The target is UPF0235 protein ENS97_04660, from Limisphaerales.

Target sequence: MRPTGQASKSQPPLPPFIHSHPEGVLLNIKVQPRASRCGIDGVLGEELKIRVTAPPVDSAANQAVVELLSDYLDCPKNALAILRGQTAKHKVILVRGHSVSEVWNHLKAVL

Starting nanobody, the first parent: DVQLQASGGGSVQAGGSLRLSCVASQNIYRFLGLGWYRQVPGSQRERVALIRGDRITYAGSVEGRFTISRDNAKNSIYLQMNNLKPEDSAVYYCRAIFRLFYWGQGTQVTVSS

Predicted structure:
């Protein structure tokens, strides 16, 4: 089945890893530590997979996640908070002061 | 895979100028961000200049003296460094933000008083 040629249609449904929040946007992510390079590794189920070079030691990996997301979302680090999963690979990140569409527009460019 | 090759470093007297170049192995028009960082031994790399879409930002210590630019046809970015100071001495790295983060090899800049 060929894809349609309708590039100007309404936006596709939002991915399952992005949710609105009263203070901004929530991202459900899964972190792969000790990777050879940092970056976005696609979507797995309901999570955005990201890779960091930092070891799985709490503060180092968490700092790397915040720095990576700050770079991709073009937002200051202090707009980002880890709400859940401080010590786990599955994390929930709050992106303060931004809309779902703003966050999605940055991420879809590399997905 | 994206490869970045930085060049143009060297030695210069304070007040002088240098132009750094970074050539990518593929088209750069799709990258989310392109920039220059520098590192003095024993310190973390610091951002010097970044192109993000239509926006350009500089570290405060280099603003007014350094200019980042890009040439998509040559898959290159540049850093024009004017009025160089001894504190600008460092290894300079180019960086690309795409699906992964890509770094070039360093090029040494040495500014003597």
């Amino acid at each position: 089945m060929r894809p349609t040629g309708q590039a100007s249609k309404s936006q596709p449904p939002l991915p399952p890893f992005i949710h609105s929040h009263p203070e901004g946007v929530l991202l459900n992510i899964k972190v792969q530590p000790r990777a050879s390079r940092c970056g976005i590794d696609g979507v797995l189920g309901e999570e955005l997979k990201i890779r960091v070079t930092a070891p799985p030691v709490d503060s180092a990996a968490n700092q790397a996640v915040v720095e990576l997301l700050s770079d991709y979302l073009d937002c200051p680090k202090n707009a980002l908070a880890i709400l859940r999963g401080q010590t786990a690979k599955h994390k929930v990140i709050l992106v303060r002061g931004h809309s779902v569409s703003e966050v999605w527009n940055h991420l879809k460019a590399v997905l | 895979d994206v490869q970045l090759q930085a060049s143009g470093g060297g030695s210069v007297q304070a007040g002088g100028s240098l132009r750094l170049s970074c050539v990518a192995s593929q088209n750069i028009y799709r990258f989310l961000g392109l920039g220059w960082y520098r590192q003095v031994p024993g310190s973390q790399r610091e951002r010097v200049a970044l192109i993000r879409g239509d926006r350009i930002t500089y570290a405060g210590s280099v603003e007014g003296r350094f200019t980042i630019s890009r040439d998509n046809a040559k898959n290159s970015i540049y850093l024009q460094m004017n009025n160089l100071k001894p504190e600008d001495s460092a290894v300079y790295y180019c960086r690309a933000i795409f699906r992964l983060f890509y770094w070039g090899q360093g090029t040494q800049v040495t500014v003597s008083s």

Every structure described here is modelled, and every effect on binding comes from a computed interface score, not from a laboratory measurement.

## Variant 1: arginine 99 to asparagine

Arg99 sits in CDR3, the longest-reaching of the nanobody's three binding loops; residue numbers simply count along each chain. In the parent, its backbone pairs with the backbone of target Ile40, on a strand, and also hydrogen bonds to target Tyr72, on a helix. The arginine side chain itself has no listed contact. The substitution replaces a long, positively charged side chain with a short, neutral, polar one.

The variant scores level with the parent, which is kept unchanged. Asn99 makes the same two backbone contacts in the model. The likely reason is that the contacts here belong to the backbone, which both residues share, so the side chain can change at little cost.

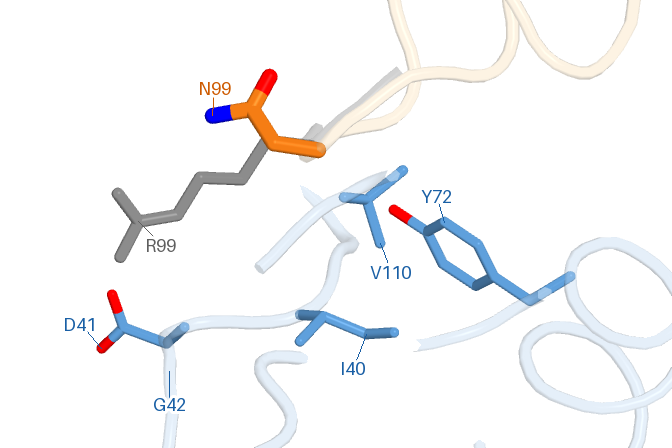
Arginine 99 to asparagine, with the old side chain in gray, the new one in orange and target residues, including Ile40 and Tyr72, in blue. Each close-up shows one of several predicted models, with close polar atoms joined by dashes; the text counts only contacts that most of the models share.

## Variant 2: arginine 52 to tyrosine, with isoleucine 97 to threonine

Arg52 belongs to CDR2. Its side chain hydrogen bonds to the backbone of target Asp71 and Tyr72 and lies against target Asp74. Ile97, in CDR3, rests its greasy side chain on target Tyr72. The pair of substitutions puts a neutral aromatic ring at 52 and a smaller, more polar side chain at 97.

This variant is less likely to bind, by the model, and the parent stays. The prediction does not settle on a reliable placement of the two proteins, so there are no new contacts to read. Losing arginine's positive charge beside two aspartates may be part of the cause, but two residues change at once and neither can be blamed alone.

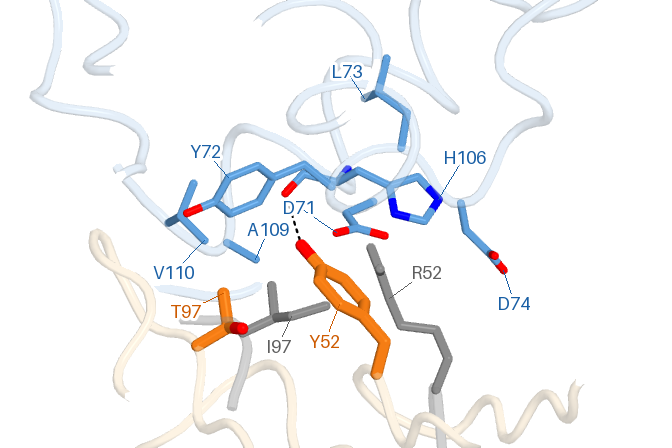
Arginine 52 to tyrosine and isoleucine 97 to threonine, drawn with target Asp71, Tyr72 and Asp74 among the neighbors.

## Variant 3: arginine 52 to asparagine

Here position 52 changes by itself. The parent's Arg52 still holds the backbone of target Asp71 and Tyr72 through its side chain and packs against target Asp74. Asparagine can also form hydrogen bonds, but it is shorter and carries no charge.

The score falls far below the parent's, so Arg52 is retained. No dependable arrangement of the complex emerges, and the fate of each contact is unknown. Since asparagine is polar too, polarity alone seems not to be enough; the missing positive charge is the likelier problem.

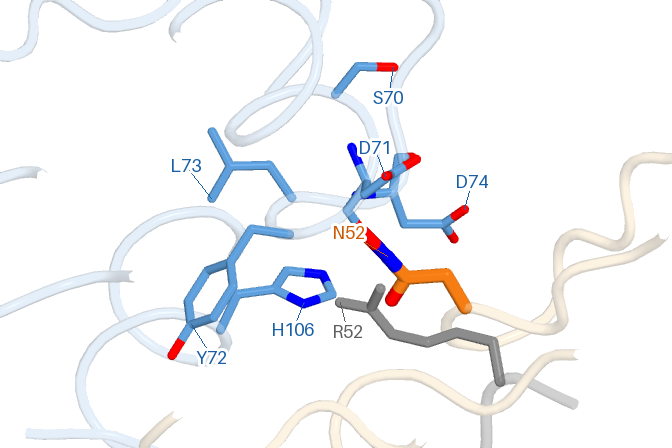
Arginine 52 to asparagine, drawn with target Asp71, Tyr72 and Asp74.

## Variant 4: arginine 52 to isoleucine, with isoleucine 97 to leucine

Two positions move again. Arg52, with its hydrogen bonds to the backbone of target Asp71 and Tyr72 and its packing on Asp74, becomes a purely hydrophobic isoleucine. Ile97, which packs on target Tyr72, becomes leucine, a side chain of the same size and character but a different shape.

By the model, the variant is much less likely to bind than the parent, and neither substitution is carried forward. The predicted complex is too uncertain to give contacts. Isoleucine at 52 can neither hydrogen bond through its side chain nor offer a charge to the aspartates, which may explain much of the drop. The share due to leucine 97 cannot be separated out.

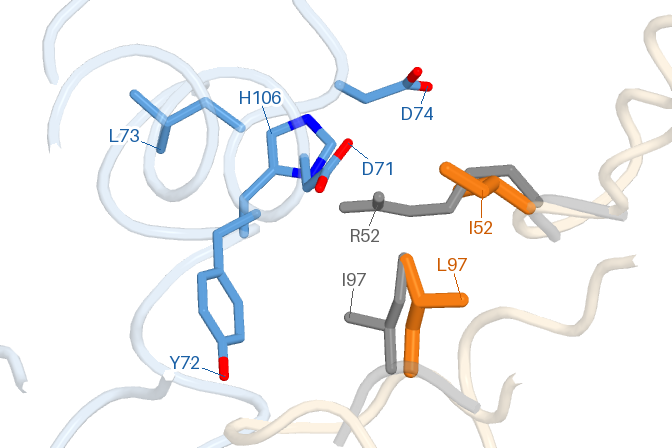
Arginine 52 to isoleucine and isoleucine 97 to leucine, laid onto the earlier design's pose beside target Asp71, Tyr72 and Asp74.

## Variant 5: arginine 95 to glycine, with tyrosine 102 to serine

Both residues lie in CDR3. Arg95 forms a salt bridge, a contact between opposite charges, with target Asp71. Tyr102 packs its ring on target Arg37. Glycine has no side chain at all, and serine offers only a small polar one.

The variant scores far below the parent, which goes on as before. The model gives no trustworthy position for either new residue. Glycine cannot form the salt bridge with Asp71, and serine has no ring to lay on Arg37, so either loss could contribute. The double change doesn't say which matters more.

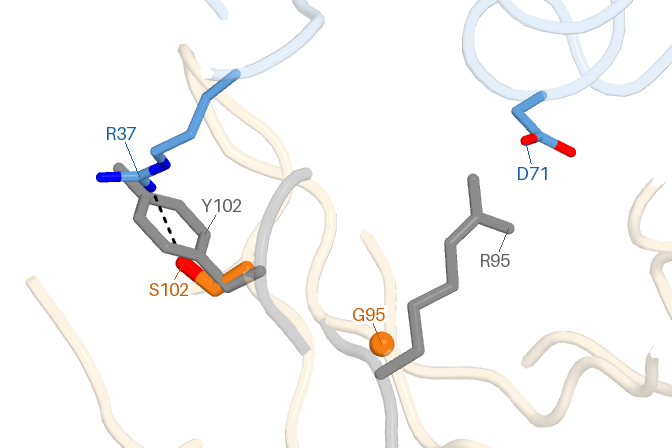
Arginine 95 to glycine and tyrosine 102 to serine, drawn with target Arg37 and Asp71.

## Variant 6: arginine 52 to tyrosine

This is the position 52 change from Variant 2, now without the change at 97. The parent's Arg52 side chain hydrogen bonds to the backbone of target Asp71 and Tyr72 and packs on Asp74. Tyrosine brings an aromatic ring and a hydroxyl group in its place.

Predicted binding is much less likely than for the parent, and the arginine remains. Again the complex has no well-defined pose. Tyrosine is large and able to hydrogen bond, yet it is neutral, which fits the idea that this acidic patch favors a positive charge. The drop is also larger than the one in Variant 2, and nothing in the contacts explains that difference.

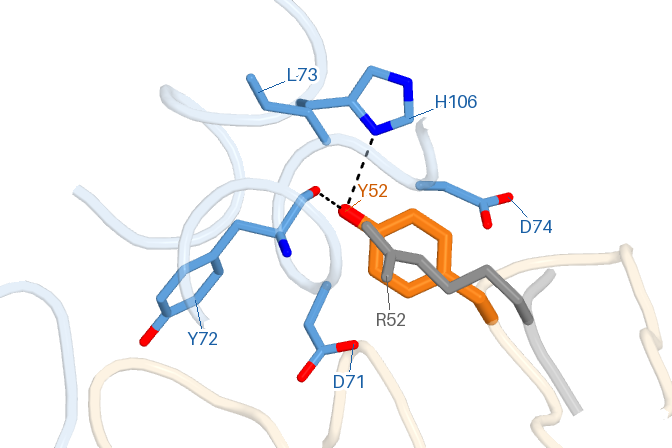
Arginine 52 to tyrosine, drawn with target Asp71, Tyr72 and Asp74.

## Variant 7: arginine 52 to threonine

Threonine is a compact side chain with a hydroxyl group. It takes the place of Arg52, whose long side chain reaches the backbone of target Asp71 and Tyr72 while packing on Asp74.

Measured against the parent, this variant falls far short in the model's score, and the substitution is dropped. Its interface cannot be read with confidence. Threonine, like asparagine and tyrosine, is polar but uncharged, so the same inference holds: a neutral group probably does not replace arginine here.

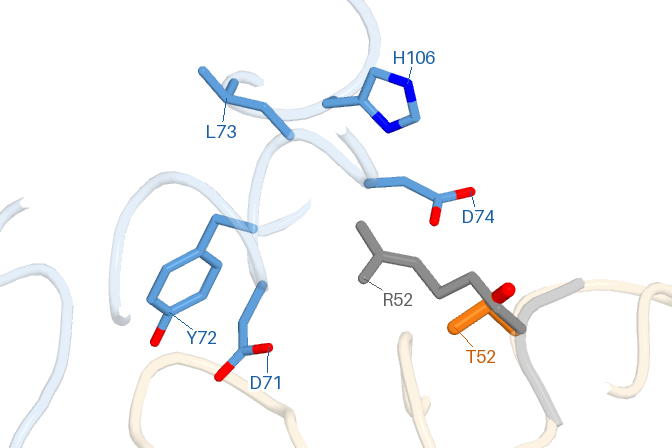
Arginine 52 to threonine, laid onto the earlier design's pose beside target Asp71, Tyr72 and Asp74.

## Variant 8: phenylalanine 101 to glutamate

Phe101, in CDR3, has one of the broadest contacts in the parent. Its backbone pairs with that of target Cys38, and its ring packs on target Cys38, Leu68, Asp71 and Tyr72. Glutamate replaces that ring with a negatively charged chain.

The variant is less likely to bind, by the model, and Phe101 stays in the parent. No firm pose is available to show what Glu101 would touch. Glutamate gives up the aromatic surface and brings a negative charge near target Asp71, which is itself negative, so a poorer fit is a reasonable inference.

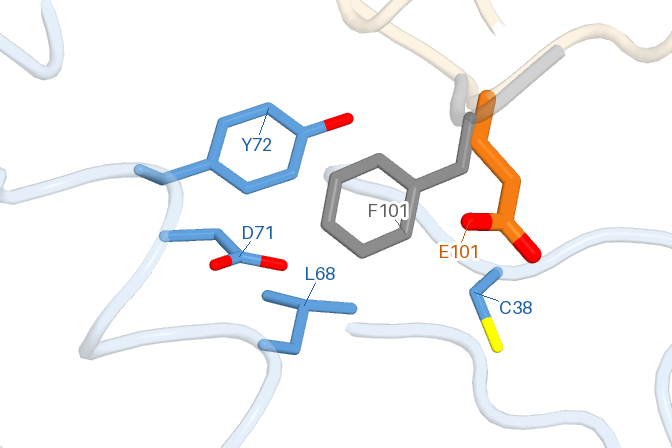
Phenylalanine 101 to glutamate, drawn with target Cys38, Leu68, Asp71 and Tyr72.

## Variant 9: leucine 32 to isoleucine, with arginine 52 to phenylalanine

Leu32, in CDR1, packs on target Tyr72 and Val110, a hydrophobic spot formed by two helices. Arg52 makes its usual side-chain hydrogen bonds to the backbone of target Asp71 and Tyr72 and packs on Asp74. Isoleucine is a near match for leucine, whereas phenylalanine differs from arginine in both charge and polarity.

The pair scores far below the parent, so both original residues are kept. The modelled complex is not defined well enough to list contacts. Phenylalanine at 52 lacks the charge that the aspartates may favor, but leucine 32 to isoleucine is never tried alone, and its effect stays unknown.

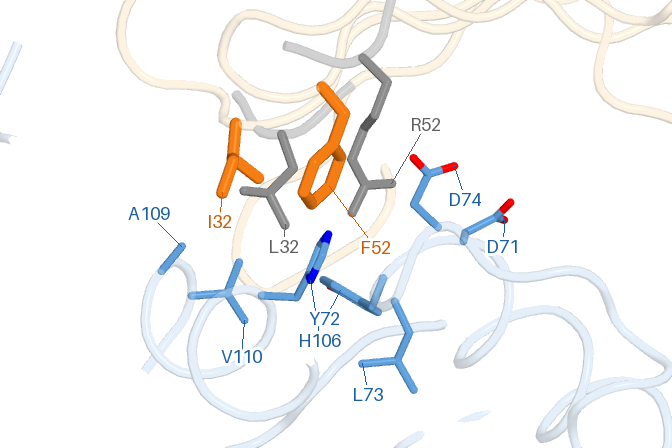
Leucine 32 to isoleucine and arginine 52 to phenylalanine, drawn with target Asp71, Tyr72, Asp74 and Val110 among the neighbors.

## Variant 10: tyrosine 102 to tryptophan

Tyr102 sits near the end of CDR3 and packs on target Arg37. The substitution keeps an aromatic side chain but makes it larger, and swaps the hydroxyl group for a ring nitrogen.

By the model, this variant is much less likely to bind than the parent, which keeps its tyrosine. The prediction gives no clear picture of where Trp102 goes. An aromatic ring could still pack on an arginine in principle, so the known contact does not explain so large a fall.

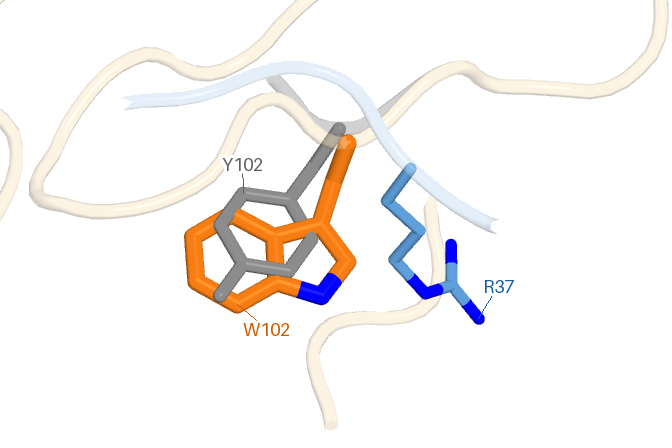
Tyrosine 102 to tryptophan, drawn with target Arg37.

## Variant 11: arginine 52 to leucine

Leucine now stands in for Arg52 and its contacts: side-chain hydrogen bonds to the backbone of target Asp71 and Tyr72, and packing on Asp74. It is hydrophobic, uncharged and shorter.

The score is far below the parent's, and the arginine is retained once more. No confident contacts can be assigned to Leu52. With neither charge nor hydrogen-bonding ability in its side chain, leucine probably cannot satisfy this polar, acidic part of the target.

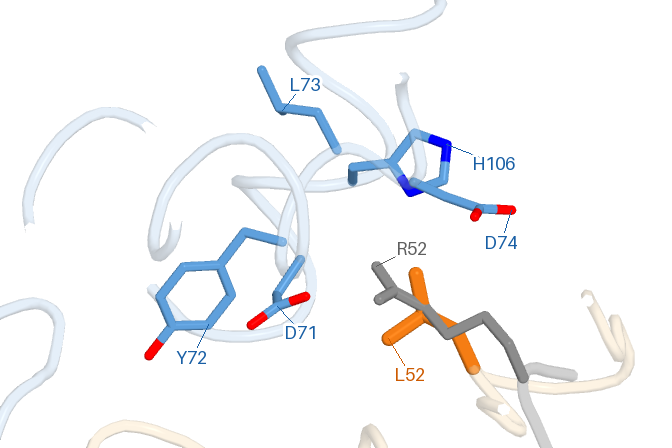
Arginine 52 to leucine, drawn with target Asp71, Tyr72 and Asp74.

## Variant 12: leucine 32 to phenylalanine, with phenylalanine 98 to methionine

Leu32 packs on target Tyr72 and Val110. Phe98, in CDR3, hydrogen bonds to target Tyr72 through its backbone, and its ring has no listed contact in this parent. One substitution enlarges a hydrophobic side chain; the other trades an aromatic ring for a flexible chain.

Binding is predicted to be much less likely than with the parent, and both changes are set aside. The model does not commit to a binding pose. All four side chains involved are hydrophobic, and the contacts do not show why the pair does so badly or which member is responsible.

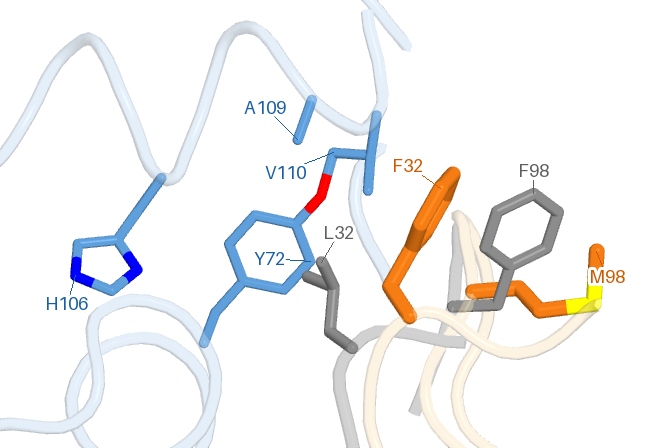
Leucine 32 to phenylalanine and phenylalanine 98 to methionine, drawn with target Tyr72, His106, Ala109 and Val110.

## Variant 13: tyrosine 102 to phenylalanine

This substitution removes only the hydroxyl group from Tyr102 and leaves the ring that packs on target Arg37.

The variant scores below the parent, so Tyr102 stays. Its placement on the target is not resolved with any certainty. The hydroxyl seems to matter in this parent, yet it has no listed hydrogen bond to the target, so the contacts leave the reason open.

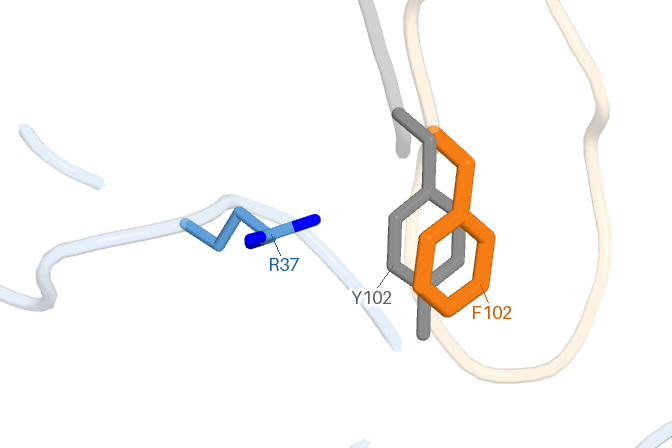
Tyrosine 102 to phenylalanine, drawn with target Arg37.

## Variant 14: leucine 100 to threonine

Leu100, in CDR3, packs on target Arg37. Threonine is smaller and adds a hydroxyl group to a place where the target shows arginines.

The variant is more likely to bind, by the model, and becomes the new parent, with Thr100 carried forward. Thr100 still packs on target Arg37 and gains a hydrogen bond to target Arg51. Nearby, Phe98 now packs on target Val110, while Arg99 gains a backbone hydrogen bond to Arg51 and a side-chain one to the backbone of Val110. Tyr102 loses its packing on Arg37. A likely reason for the gain is polarity: threonine's side chain can hydrogen bond, and leucine's cannot.

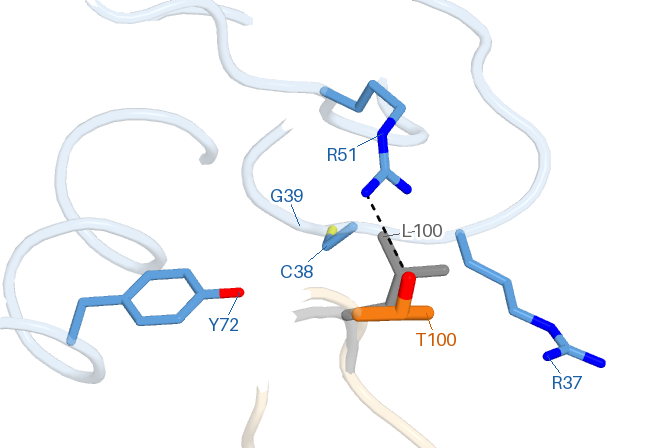
Leucine 100 to threonine, drawn with target Arg37, Cys38, Gly39, Arg51 and Tyr72.

## Variant 15: glycine 33 to aspartate

Gly33 lies in CDR1 and has no steady contact with the target in the parent that carries Thr100. Aspartate gives this bare position a short, negatively charged side chain.

This variant scores far below the parent, and glycine is kept at 33. The model offers no reliable pose. The nearest target residue of interest, Asp71, is also negative, so repulsion between like charges is one possible reason.

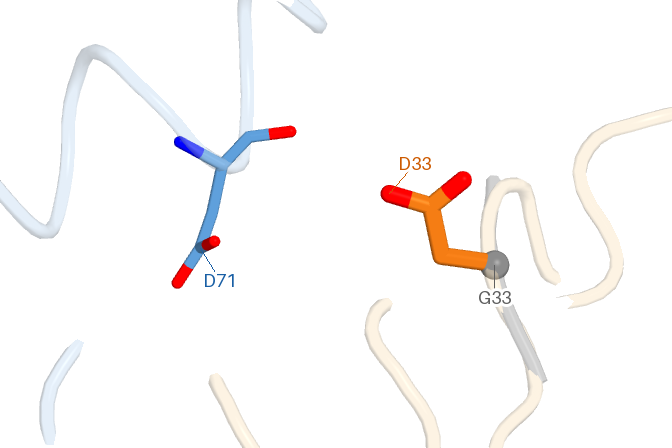
Glycine 33 to aspartate, laid onto the earlier design's pose beside target Asp71.

## Variant 16: phenylalanine 98 to glycine, with threonine 100 to tryptophan

In the current parent, Phe98 hydrogen bonds to target Tyr72 through its backbone and packs its ring on target Val110. Thr100 packs on target Arg37 and hydrogen bonds to Arg51. The double substitution strips the side chain from 98 and puts the largest aromatic one at 100.

The variant scores above the parent and replaces it, so Gly98 and Trp100 both go forward. Gly98 keeps the backbone hydrogen bond to Tyr72 but not the packing on Val110. Trp100 spreads over target Arg37, Cys38, Gly39, Asp41 and Arg51. Arg99 gives up its contacts with Arg51 and Val110, and its side chain now hydrogen bonds to the backbone of Ile40. Tryptophan's large surface probably helps, but the two substitutions come together, so neither can claim the gain.

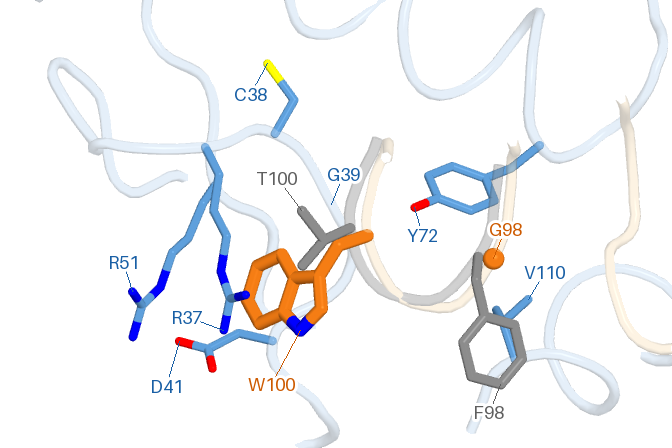
Phenylalanine 98 to glycine and threonine 100 to tryptophan, drawn with target Arg37, Cys38, Gly39, Asp41, Arg51, Tyr72 and Val110.

## Variant 17: glycine 33 to aspartate

The CDR1 substitution from Variant 15 is made again, now on the parent with Gly98 and Trp100. Gly33 still has no steady contact with the target.

This time the variant is more likely to bind than its parent, by the model, and Asp33 is carried forward. Asp33 makes only a marginal contact with target Asp71, while Ile97 extends its packing from Tyr72 to include Asp71. Two negative side chains side by side would not be expected to attract, so these contacts do not explain the improvement. The contrast with Variant 15 suggests that the effect depends on the surrounding CDR3.

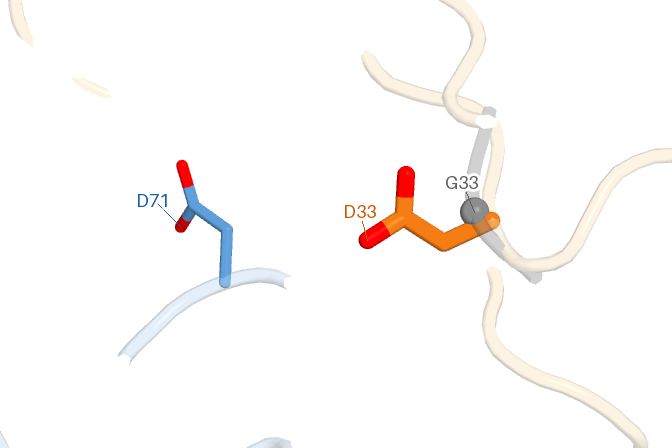
Glycine 33 to aspartate, drawn with target Asp71.

## The final design

The best design overall is this last variant. It differs from the starting nanobody by three substitutions: glycine 33 to aspartate, phenylalanine 98 to glycine and leucine 100 to tryptophan. It scores far above the start, and its modelled interface is confident.

Final sequence: DVQLQASGGGSVQAGGSLRLSCVASQNIYRFLDLGWYRQVPGSQRERVALIRGDRITYAGSVEGRFTISRDNAKNSIYLQMNNLKPEDSAVYYCRAIGRWFYWGQGTQVTVSS

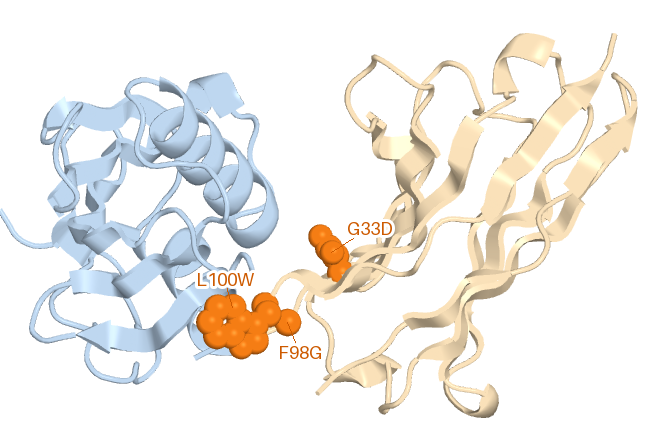
The whole final complex, with the target in pale blue, the binder in pale orange and the side chains that differ from the start as orange spheres.

## What this target wants from a binder

The predictions favor positive charge facing the target's acidic patch at Asp71 and Asp74. In the final model, binder Arg47 and Arg95 form salt bridges with Asp71, and Arg55 forms one with Asp74. Arg52 has the strongest case: asparagine, threonine, tyrosine and leucine each score far lower when tried alone, and isoleucine and phenylalanine do no better within pairs. Keep arginine there. Lysine is untested.

Around target Cys38, Leu68 and Tyr72, the predictions favor an aromatic side chain at 101, and a negative charge there is best avoided. Hydrophobic residues at 32 and 97 suit Tyr72 and its surroundings, though changes at both were tried only in pairs, so their own weight is uncertain.

Position 100 faces target Arg37 and Arg51. Threonine improves on leucine there, and tryptophan covers more of the target, but its gain arrives together with glycine 98. At 98 the lasting contact comes from the backbone, so a large side chain does not appear essential. Position 99 also relies on its backbone; asparagine matched arginine in the first parent, but has not been tested since Arg99 gained side-chain contacts.

Two positions call for caution. Tyr102 tolerated neither phenylalanine nor tryptophan in the first parent, even though its packing on Arg37 is later lost without harm to the score. Aspartate 33 hurts in one parent and helps in another. A substitution that fails once may therefore deserve another trial after its neighbors change.